# A minibinder at the surface of a GNAT acetyltransferase

The target was a GNAT superfamily N-acetyltransferase from Plantactinospora, or possibly one domain of it. Its site combined strands bearing aromatic and aliphatic side chains, loops with exposed backbone, and helices carrying charged residues.

Target sequence: MSDVRTEEVAPDDWPAWRDIRLRSLSQDPAAFGSTHEREAVFDEETWRSRIDGTSGPGILAYADAVPVGMGAGWLYEPGRLMVVAMWTEPDWRGRGVGRQVLDHVVGWAVERALVVDLWVAEANPGARRLYERYGFRPDGQTAPIREGSDLLMSRLVIAS

The starting design, a helical minibinder of 67 residues: MDIREFLRQQAEFLRRNNPALYRALLEWIRENGGLDGQSEEELREAFREFFERTMFRKMLEDWGIVV

Predicted complex (target, then binder):
Amino acid sequence: MSDVRTEEVAPDDWPAWRDIRLRSLSQDPAAFGSTHEREAVFDEETWRSRIDGTSGPGILAYADAVPVGMGAGWLYEPGRLMVVAMWTEPDWRGRGVGRQVLDHVVGWAVERALVVDLWVAEANPGARRLYERYGFRPDGQTAPIREGSDLLMSRLVIAS
Amino acid sequence: MDIREFLRQQAEFLRRNNPALYRALLEWIRENGGLDGQSEEELREAFREFFERTMFRKMLEDWGIVV
Repeated sequence: MSDVRTEEVAPDDWPAWRDIRLRSLSQDPAAFGSTHEREAVFDEETWRSRIDGTSGPGILAYADAVPVGMGAGWLYEPGRLMVVAMWTEPDWRGRGVGRQVLDHVVGWAVERALVVDLWVAEANPGARRLYERYGFRPDGQTAPIREGSDLLMSRLVIAS
Repeated sequence: MDIREFLRQQAEFLRRNNPALYRALLEWIRENGGLDGQSEEELREAFREFFERTMFRKMLEDWGIVV
């Protein structure tokens, strides 16, 4: 993917993070518990604090100056990082953007000797193939994608 | 990372990013005798239960699963 570069975000990158985050919430609302309406009214301080690194990295993929992919890692337990918030702009899908973002998040974790997992909707075989080709394998755990939902997600873990 | 250091970092993050979970975390810490009242292993196991019951769903909803 020669036209896409990835960067770990810092608080000053909040406008770019807000831009792609709001697009993801608008275009794929079923993937999120939050909503475009809820987050569109967040102030600058809120956006900056979400990407200040205290709970893991945020990664953006850029085509020129425009964010076209995102992902994050959540340090949810000592020694463990969960890949979250992965989203690729529809016009950029199937072009390796998701893999580049994933590689950045996983690389960040490997440098810190962290075990990496993620949860993927069972109704999303494309995303599952991306993660399995990368090296993630199911560990047998499943859960509803939201409390009370009939739709399930599966936990995948990358081998350490 | 030491579990106590991890919990302090989580508290700082939650204070700014999810005040309701921050309050839940503080209450959980108090119910478990503070951060210094148990061994590291005991505190890790107790936190894992709290995480599964309280934090996992809310934080994952906030961030979003991978798509």

All structures and outcomes described here were computed, not measured. Each design was made from, and compared with, the best one so far, called the template. Target residues are labelled as such, and all others belong to the binder.

## Helix 3 and the surface around target Trp74

The first design combined Met55Arg and Met59Trp in helix 3. Met59 had rested against target Trp74, which Met55 only grazed. Against the target, the pair made for a far worse predicted binder. No reliable bound arrangement emerged, so the contacts could not show whether the added charge or the added bulk was responsible.

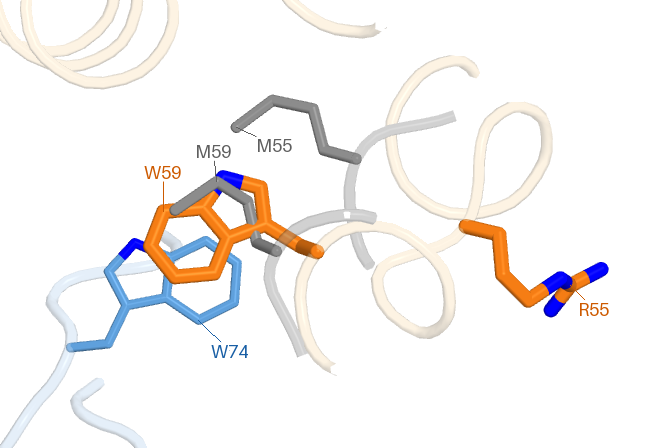
Met59Trp and Met55Arg beside target Trp74, with old side chains in gray, new ones in orange and target residues in blue. Each close-up shows one of several predicted models, with close polar atoms joined by dashes; the text counts only contacts that most of the models share.

Trp63Val changed the end of helix 3, where the indole lay against target Ala72, Trp74 and Val84 and the backbone hydrogen-bonded to target Arg21. With this mutation on the binder, predicted binding fell far below the template's. The complex could not be modelled with confidence, probably because valine was too short to cover that hydrophobic patch.

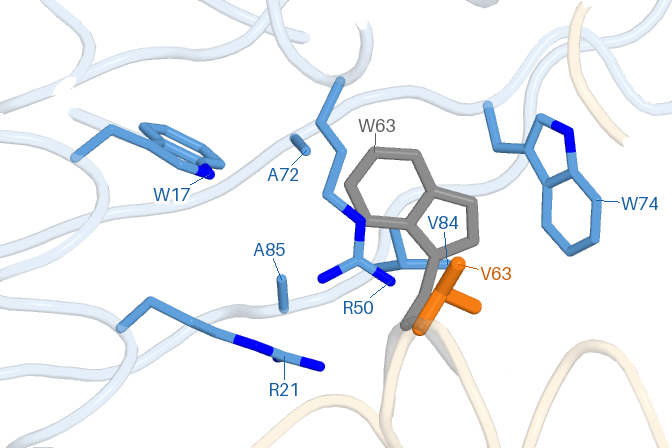
Trp63Val among target Arg21, Ala72, Trp74 and Val84.

Next came Asn17His in helix 1, with Glu61Asp and Trp63Phe in helix 3. Asn17 had hydrogen-bonded to target Ser49 and Arg50, Glu61 had paired its backbone with target Gly33 and Ser34, and Trp63 had covered the hydrophobic patch. Following these mutations, predicted binding was enhanced, and this design became the template.

His17 leaned on target Arg50, Asp61 kept the backbone bond to target Gly33, and Phe63 still met target Trp74 and Val84. Leu60 also reached target Trp119, and Ile65 gained a backbone bond to target Ala31. A smaller ring may have let this segment settle more closely, although no single mutation could be credited.

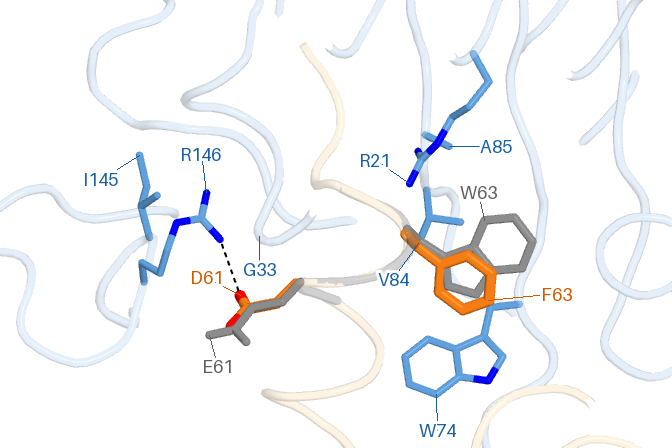
Trp63Phe and Glu61Asp with target Arg21, Gly33, Trp74, Val84 and Arg146.

## Helices 1 and 3 along the target's strand

Gln9Met and Phe47Tyr altered residues that only brushed target Leu75 and Tyr76, respectively. In the model, the pair strengthened the interface, and both were carried forward. Met9 settled against target Thr54 and Leu75, while Tyr47 hydrogen-bonded to the backbone of target Tyr76. Either the greasier chain or the added hydroxyl could have turned a marginal contact into a useful one.

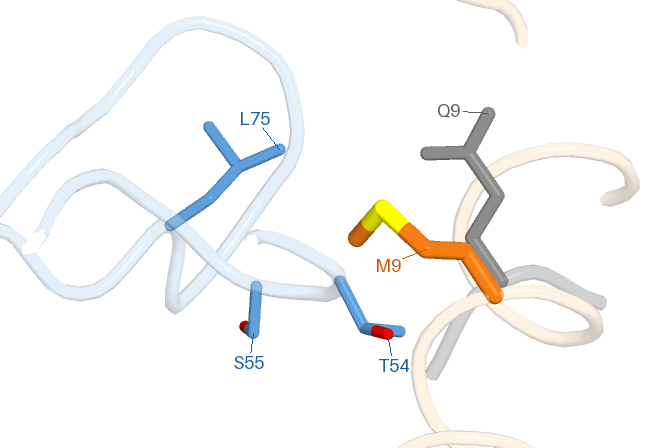
Gln9Met beside target Thr54, Ser55 and Leu75.

Thr54Ile changed a helix 3 residue with no persistent target contact. This variant's predicted binding was weaker than the template's. Ile54 did not engage the target either, yet Tyr47 lost its hydrogen bond and Ile65 its packing against target Ala31. The effect was presumably indirect, since no local contact explained it.

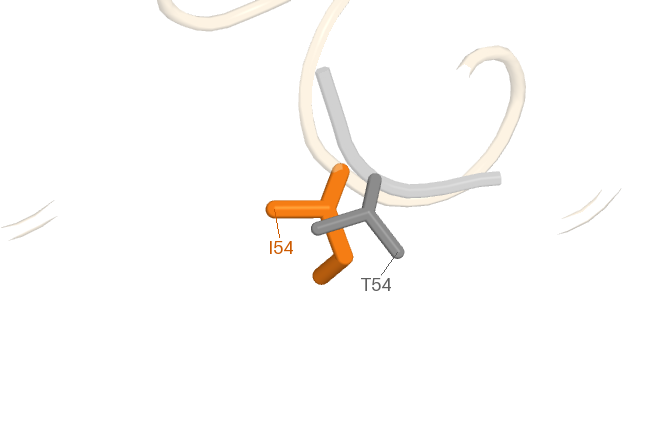
Thr54Ile on the binder, with no target residue close enough to draw.

Arg48Met and Phe63Tyr were tried together. Arg48 had formed a salt bridge with target Glu77, and Phe63 had sat on target Trp74 and Val84. Once both were introduced, the design became a weaker binder in the prediction. Met48 touched target Glu77 without pairing charges, and Tyr63 kept the old ring's contacts. In the binder's tail, Ile65 and Val67 lost backbone bonds to target Ala31 and Met86, while Val66 gained one to target Trp119. The missing charge or a hydroxyl that nudged the tail could have been the cause.

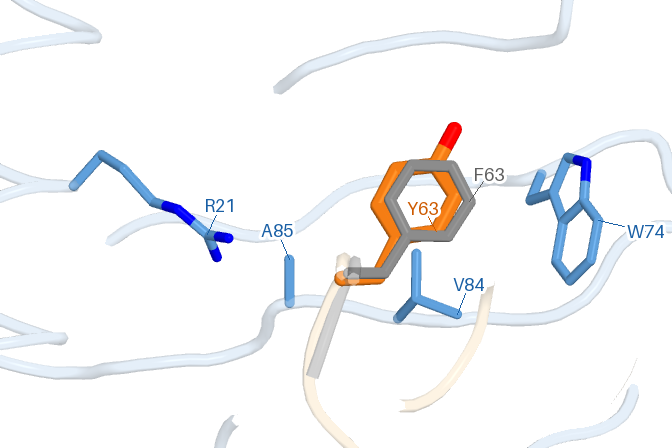
Phe63Tyr with target Arg21, Trp74, Val84 and Ala85.

Arg44Lys, Phe51Ile and Asp62Ser spanned helix 3. Arg44 had touched target Pro78, Phe51 had lain against target Trp74 and Tyr76, and Asp62 had formed salt bridges with target Arg38 and Arg50. Together they made for a much worse predicted binder, with no dependable placement on the target. Removing an aromatic ring and a carboxylate at once plausibly weakened two separate attachment points.

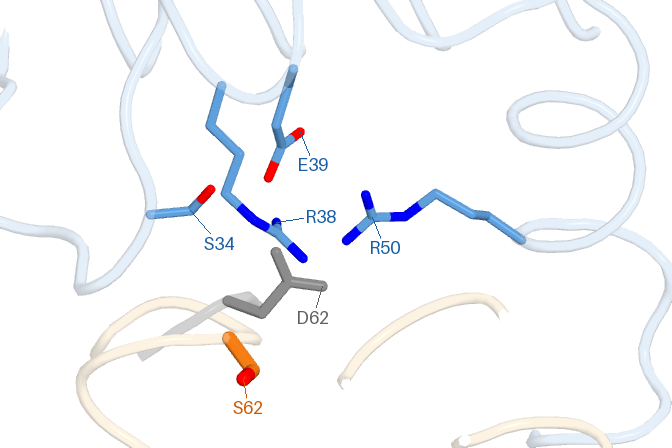
Asp62Ser with target Ser34, Arg38, Glu39 and Arg50.

Helix 1 then received Phe6Trp, Glu12Ile and Phe13Val. Phe6 had covered target Leu75 through Pro78, Glu12 had skimmed target Thr54, and Phe13 had met target Thr54 and Ser55. With these on the binder, computed binding was sharply down against the template. Trp6 and Met9 both lost target Leu75, Val13 kept only target Thr54, and Ile12 found no lasting partner. The reshaped helix face apparently fitted the target less well.

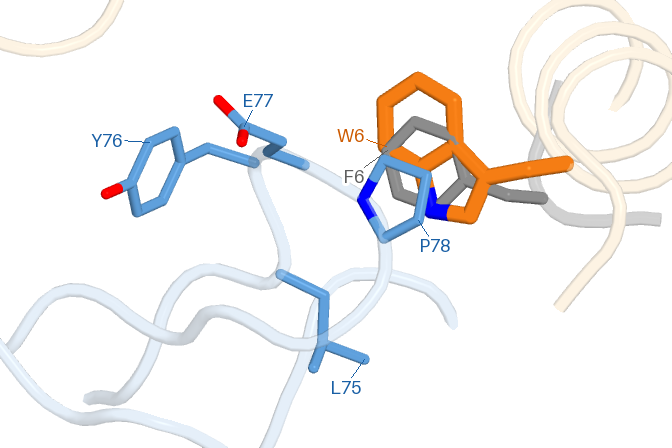
Phe6Trp against target Leu75, Tyr76, Glu77 and Pro78.

Phe6Met and Phe51Gly replaced two rings that both contacted target Tyr76. Following these mutations, predicted binding was greatly reduced, and the binder's position became uncertain. The likely cost was lost aromatic packing, perhaps compounded by glycine's tendency to loosen a helix.

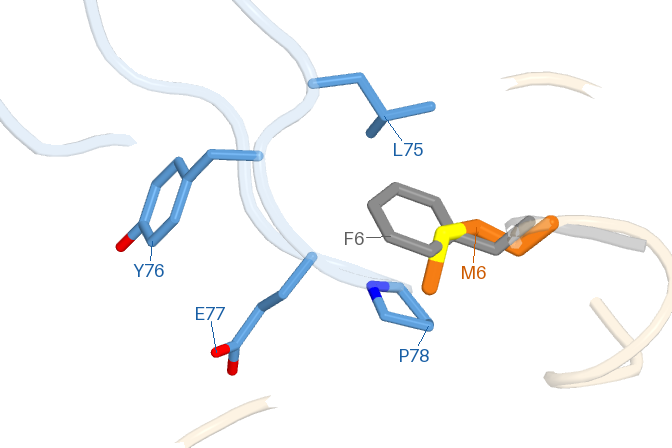
Phe6Met, laid onto the template's pose, with target Leu75, Tyr76, Glu77 and Pro78.

## The charged rim

His17Arg changed the residue leaning on target Arg50. The model indicated a stronger interface, and this design became the template. Arg17 still lay against target Arg50 despite their like charges, while Ile65 gained contact with target Ile145 and Phe13 lost target Thr54. Arginines can stack their flat guanidinium groups, which might have offset the repulsion, but the contacts did not clearly explain the gain.

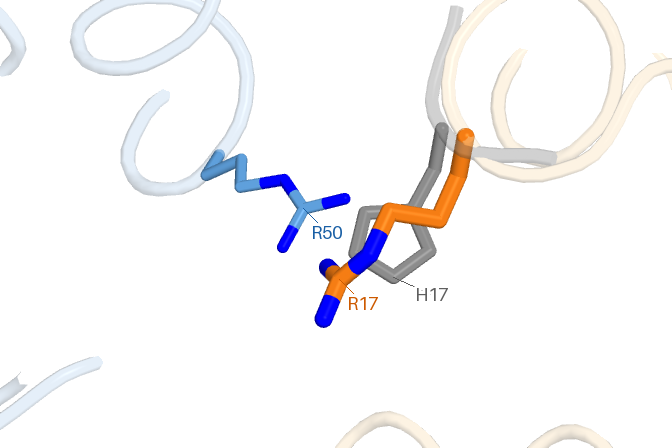
His17Arg beside target Arg50.

Arg48Val replaced the salt-bridge partner of target Glu77. This variant's predicted binding was on par with that of the template, which was retained. Val48 and Tyr47 both packed against target Glu77, so the salt bridge appeared dispensable. That cast some suspicion on Phe63Tyr in the earlier pair, though it was never tested alone.

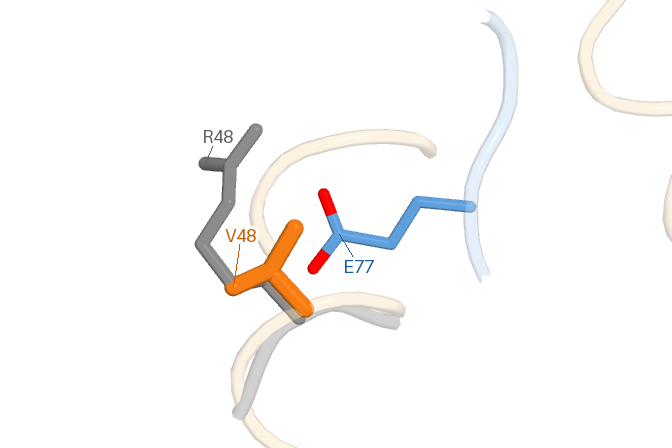
Arg48Val beside target Glu77.

## The end of helix 3 and the tail

Tyr22His, Met59Ile and Ile65Ala came together. Tyr22, in helix 2, had no regular target partner, Met59 touched target Trp74, and Ile65 lay against target Ala31 and Ile145. Once these were introduced, the design became a weaker predicted binder. Ile59 still reached target Trp74, but Ala65 retained only its backbone bond, and Tyr47, Leu60 and Val66 each lost a contact. Reduced tail packing may have mattered, as may a change within the binder's own fold.

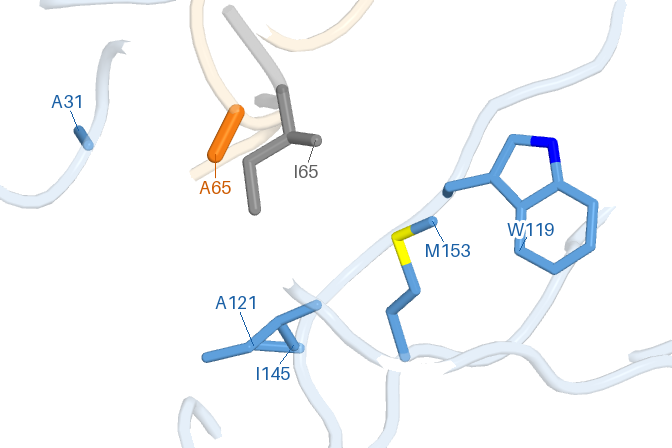
Ile65Ala with target Ala31, Trp119, Ile145 and Met153.

Another design carried Phe13Tyr, Arg57Ile and Asp62Phe. Phe13 had touched target Ser55, Arg57 had hydrogen-bonded to the backbone of target Pro144 and Ile145, and Asp62 had engaged target Arg21 and Arg50. Against the target, this set made for a far worse modelled binder. Tyr13 kept its contact, but Ile57 and Phe62 both disengaged, and Gly64 lost its backbone bond to target Ala85. Hydrophobic side chains probably could not stand in for those polar attachments.

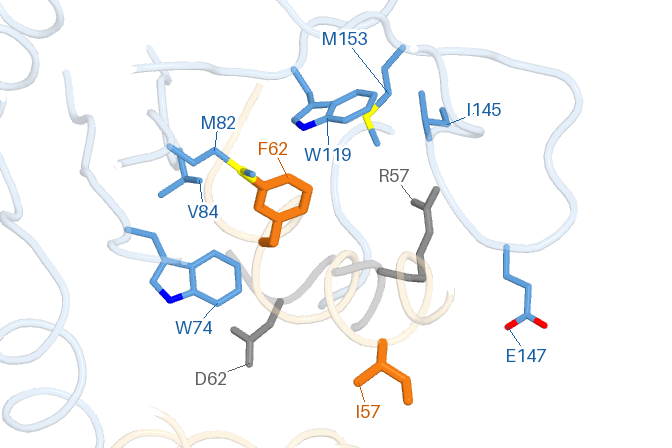
Asp62Phe and Arg57Ile with target Trp74, Trp119, Ile145, Glu147 and Met153.

Arg17His, Tyr47Phe and Asp61Glu restored earlier residues. In the template, Arg17 met target Arg50, Tyr47 bonded to target Tyr76, and Asp61 held both the backbone of target Gly33 and a salt bridge to target Arg146. With these reversions, predicted binding dropped steeply. His17 stayed against target Arg50, but Phe47 and Glu61 made only glancing contacts, and Ile65 let go of target Ala31. Histidine had already compared poorly with arginine, and the missing hydroxyl and longer acid may have added to the loss.

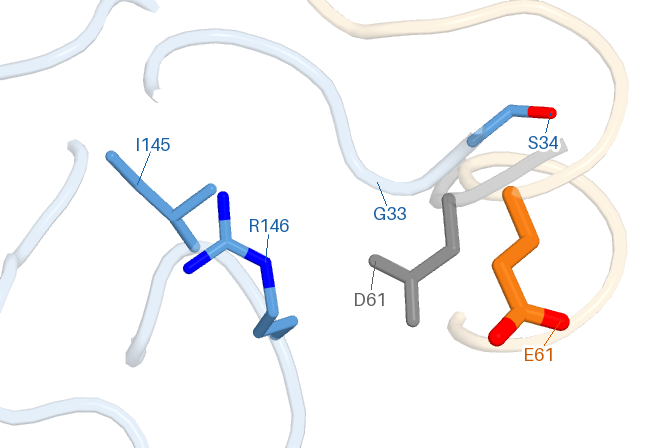
Asp61Glu with target Gly33, Ser34, Ile145 and Arg146.

Phe56Val and Ile65Glu changed two hydrophobic contacts, the first with target Met82, Trp119 and Met153, the second with target Ala31 and Ile145. Following these mutations, computed binding was severely reduced. Val56 no longer reached target Met153, and Glu65 moved away to hydrogen-bond with target Tyr131. Arg57 lost its hydrogen bonds and Asp62 its salt bridge, suggesting that the smaller side chain, the new charge or both had shifted the whole segment.

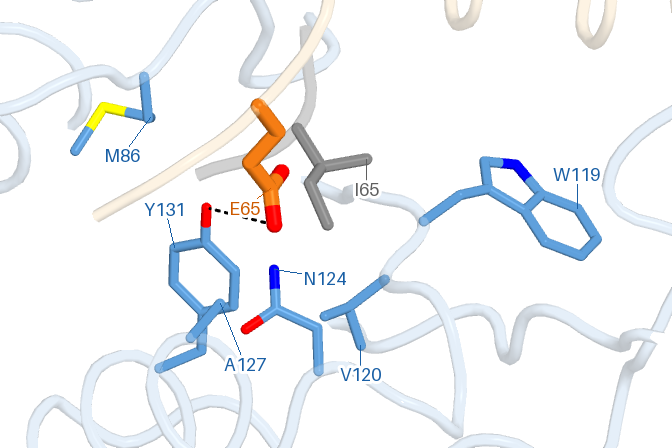
Ile65Glu, with the old binder laid onto the new pose, near target Met86, Trp119, Val120 and Tyr131.

Phe63Gly removed the ring that covered target Trp74 and Val84. According to the model, it greatly weakened the interface. Gly63 lost that packing and the bond to target Arg21, and took over Gly64's backbone bond to target Ala85. Asp61 also lost its salt bridge. As with valine, the likely problem was that no ring remained to seat the end of the helix.

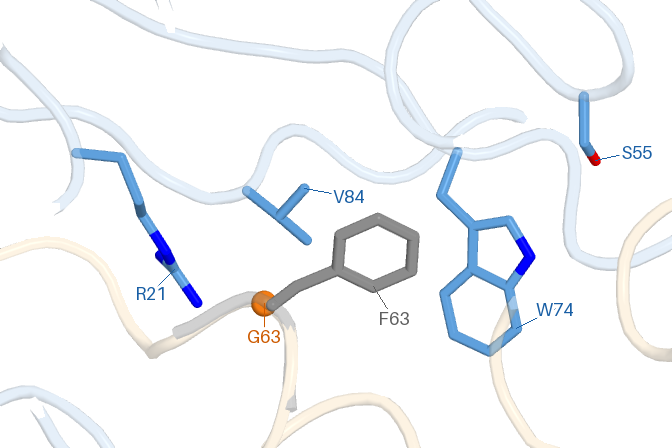
Phe63Gly with target Arg21, Ser55, Trp74 and Val84.

Arg57Tyr and Asp61Glu altered the residues holding the target loop from Pro144 to Arg146. This variant's predicted binding was weaker than the template's. Tyr57 lay along the loop and kept the bond to target Pro144, but not to target Ile145. Glu61 merely touched target Gly33, without its backbone bond or salt bridge, and Leu60, Ile65 and Val66 lost some packing. The tyrosine's new contacts apparently did not make up for these losses.

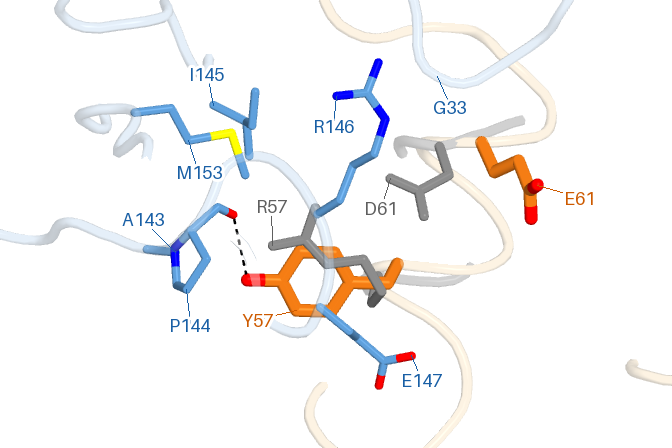
Arg57Tyr and Asp61Glu with target Gly33, Pro144, Ile145, Arg146 and Glu147.

## The whole interface

The best design was the template established by His17Arg. It differed from the start by Gln9Met, Asn17Arg, Phe47Tyr, Glu61Asp and Trp63Phe, and was predicted to bind far better, with a confidently modelled interface.

Final sequence: MDIREFLRMQAEFLRRRNPALYRALLEWIRENGGLDGQSEEELREAYREFFERTMFRKMLDDFGIVV

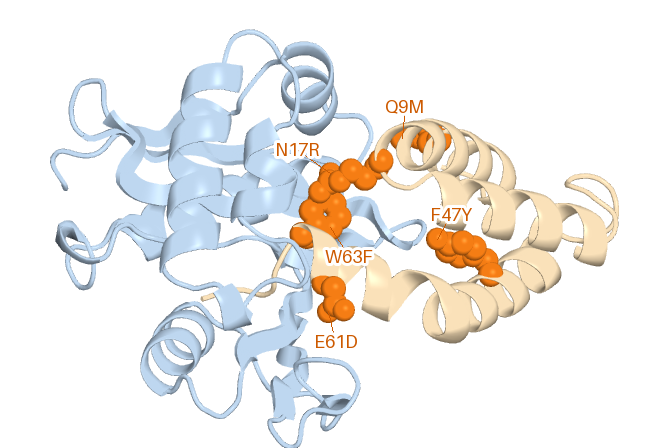
The final complex, with the target in pale blue, the binder in pale orange and side chains that differ from the start as orange spheres.

The predictions favored a hydrophobic face against the target's strands: aromatic rings at binder positions 6, 51, 56 and 63, supported by Met59 and Leu60. The evidence was clearest at position 63, where valine and glycine each cost a great deal on their own. The other rings were removed only alongside further mutations. Beyond helix 3, the favored tail made backbone bonds to target Ala31, Ala85 and Met86, with nonpolar side chains at positions 65 to 67.

Around that core, the preferred designs had arginine at 17, the one gain isolated by a single mutation. Combined mutations also pointed to tyrosine at 47 and arginine at 57 for bonding to target backbone, and to aspartates at 61 and 62 for pairing with target arginines. Position 48 tolerated losing its charge. The predictions argued against shrinking the aromatic anchors, making positions 57 and 62 hydrophobic, lengthening Asp61, or putting a small or acidic residue at 65. They also favored keeping the binder's Thr54 over isoleucine, even though neither made lasting contact with the target.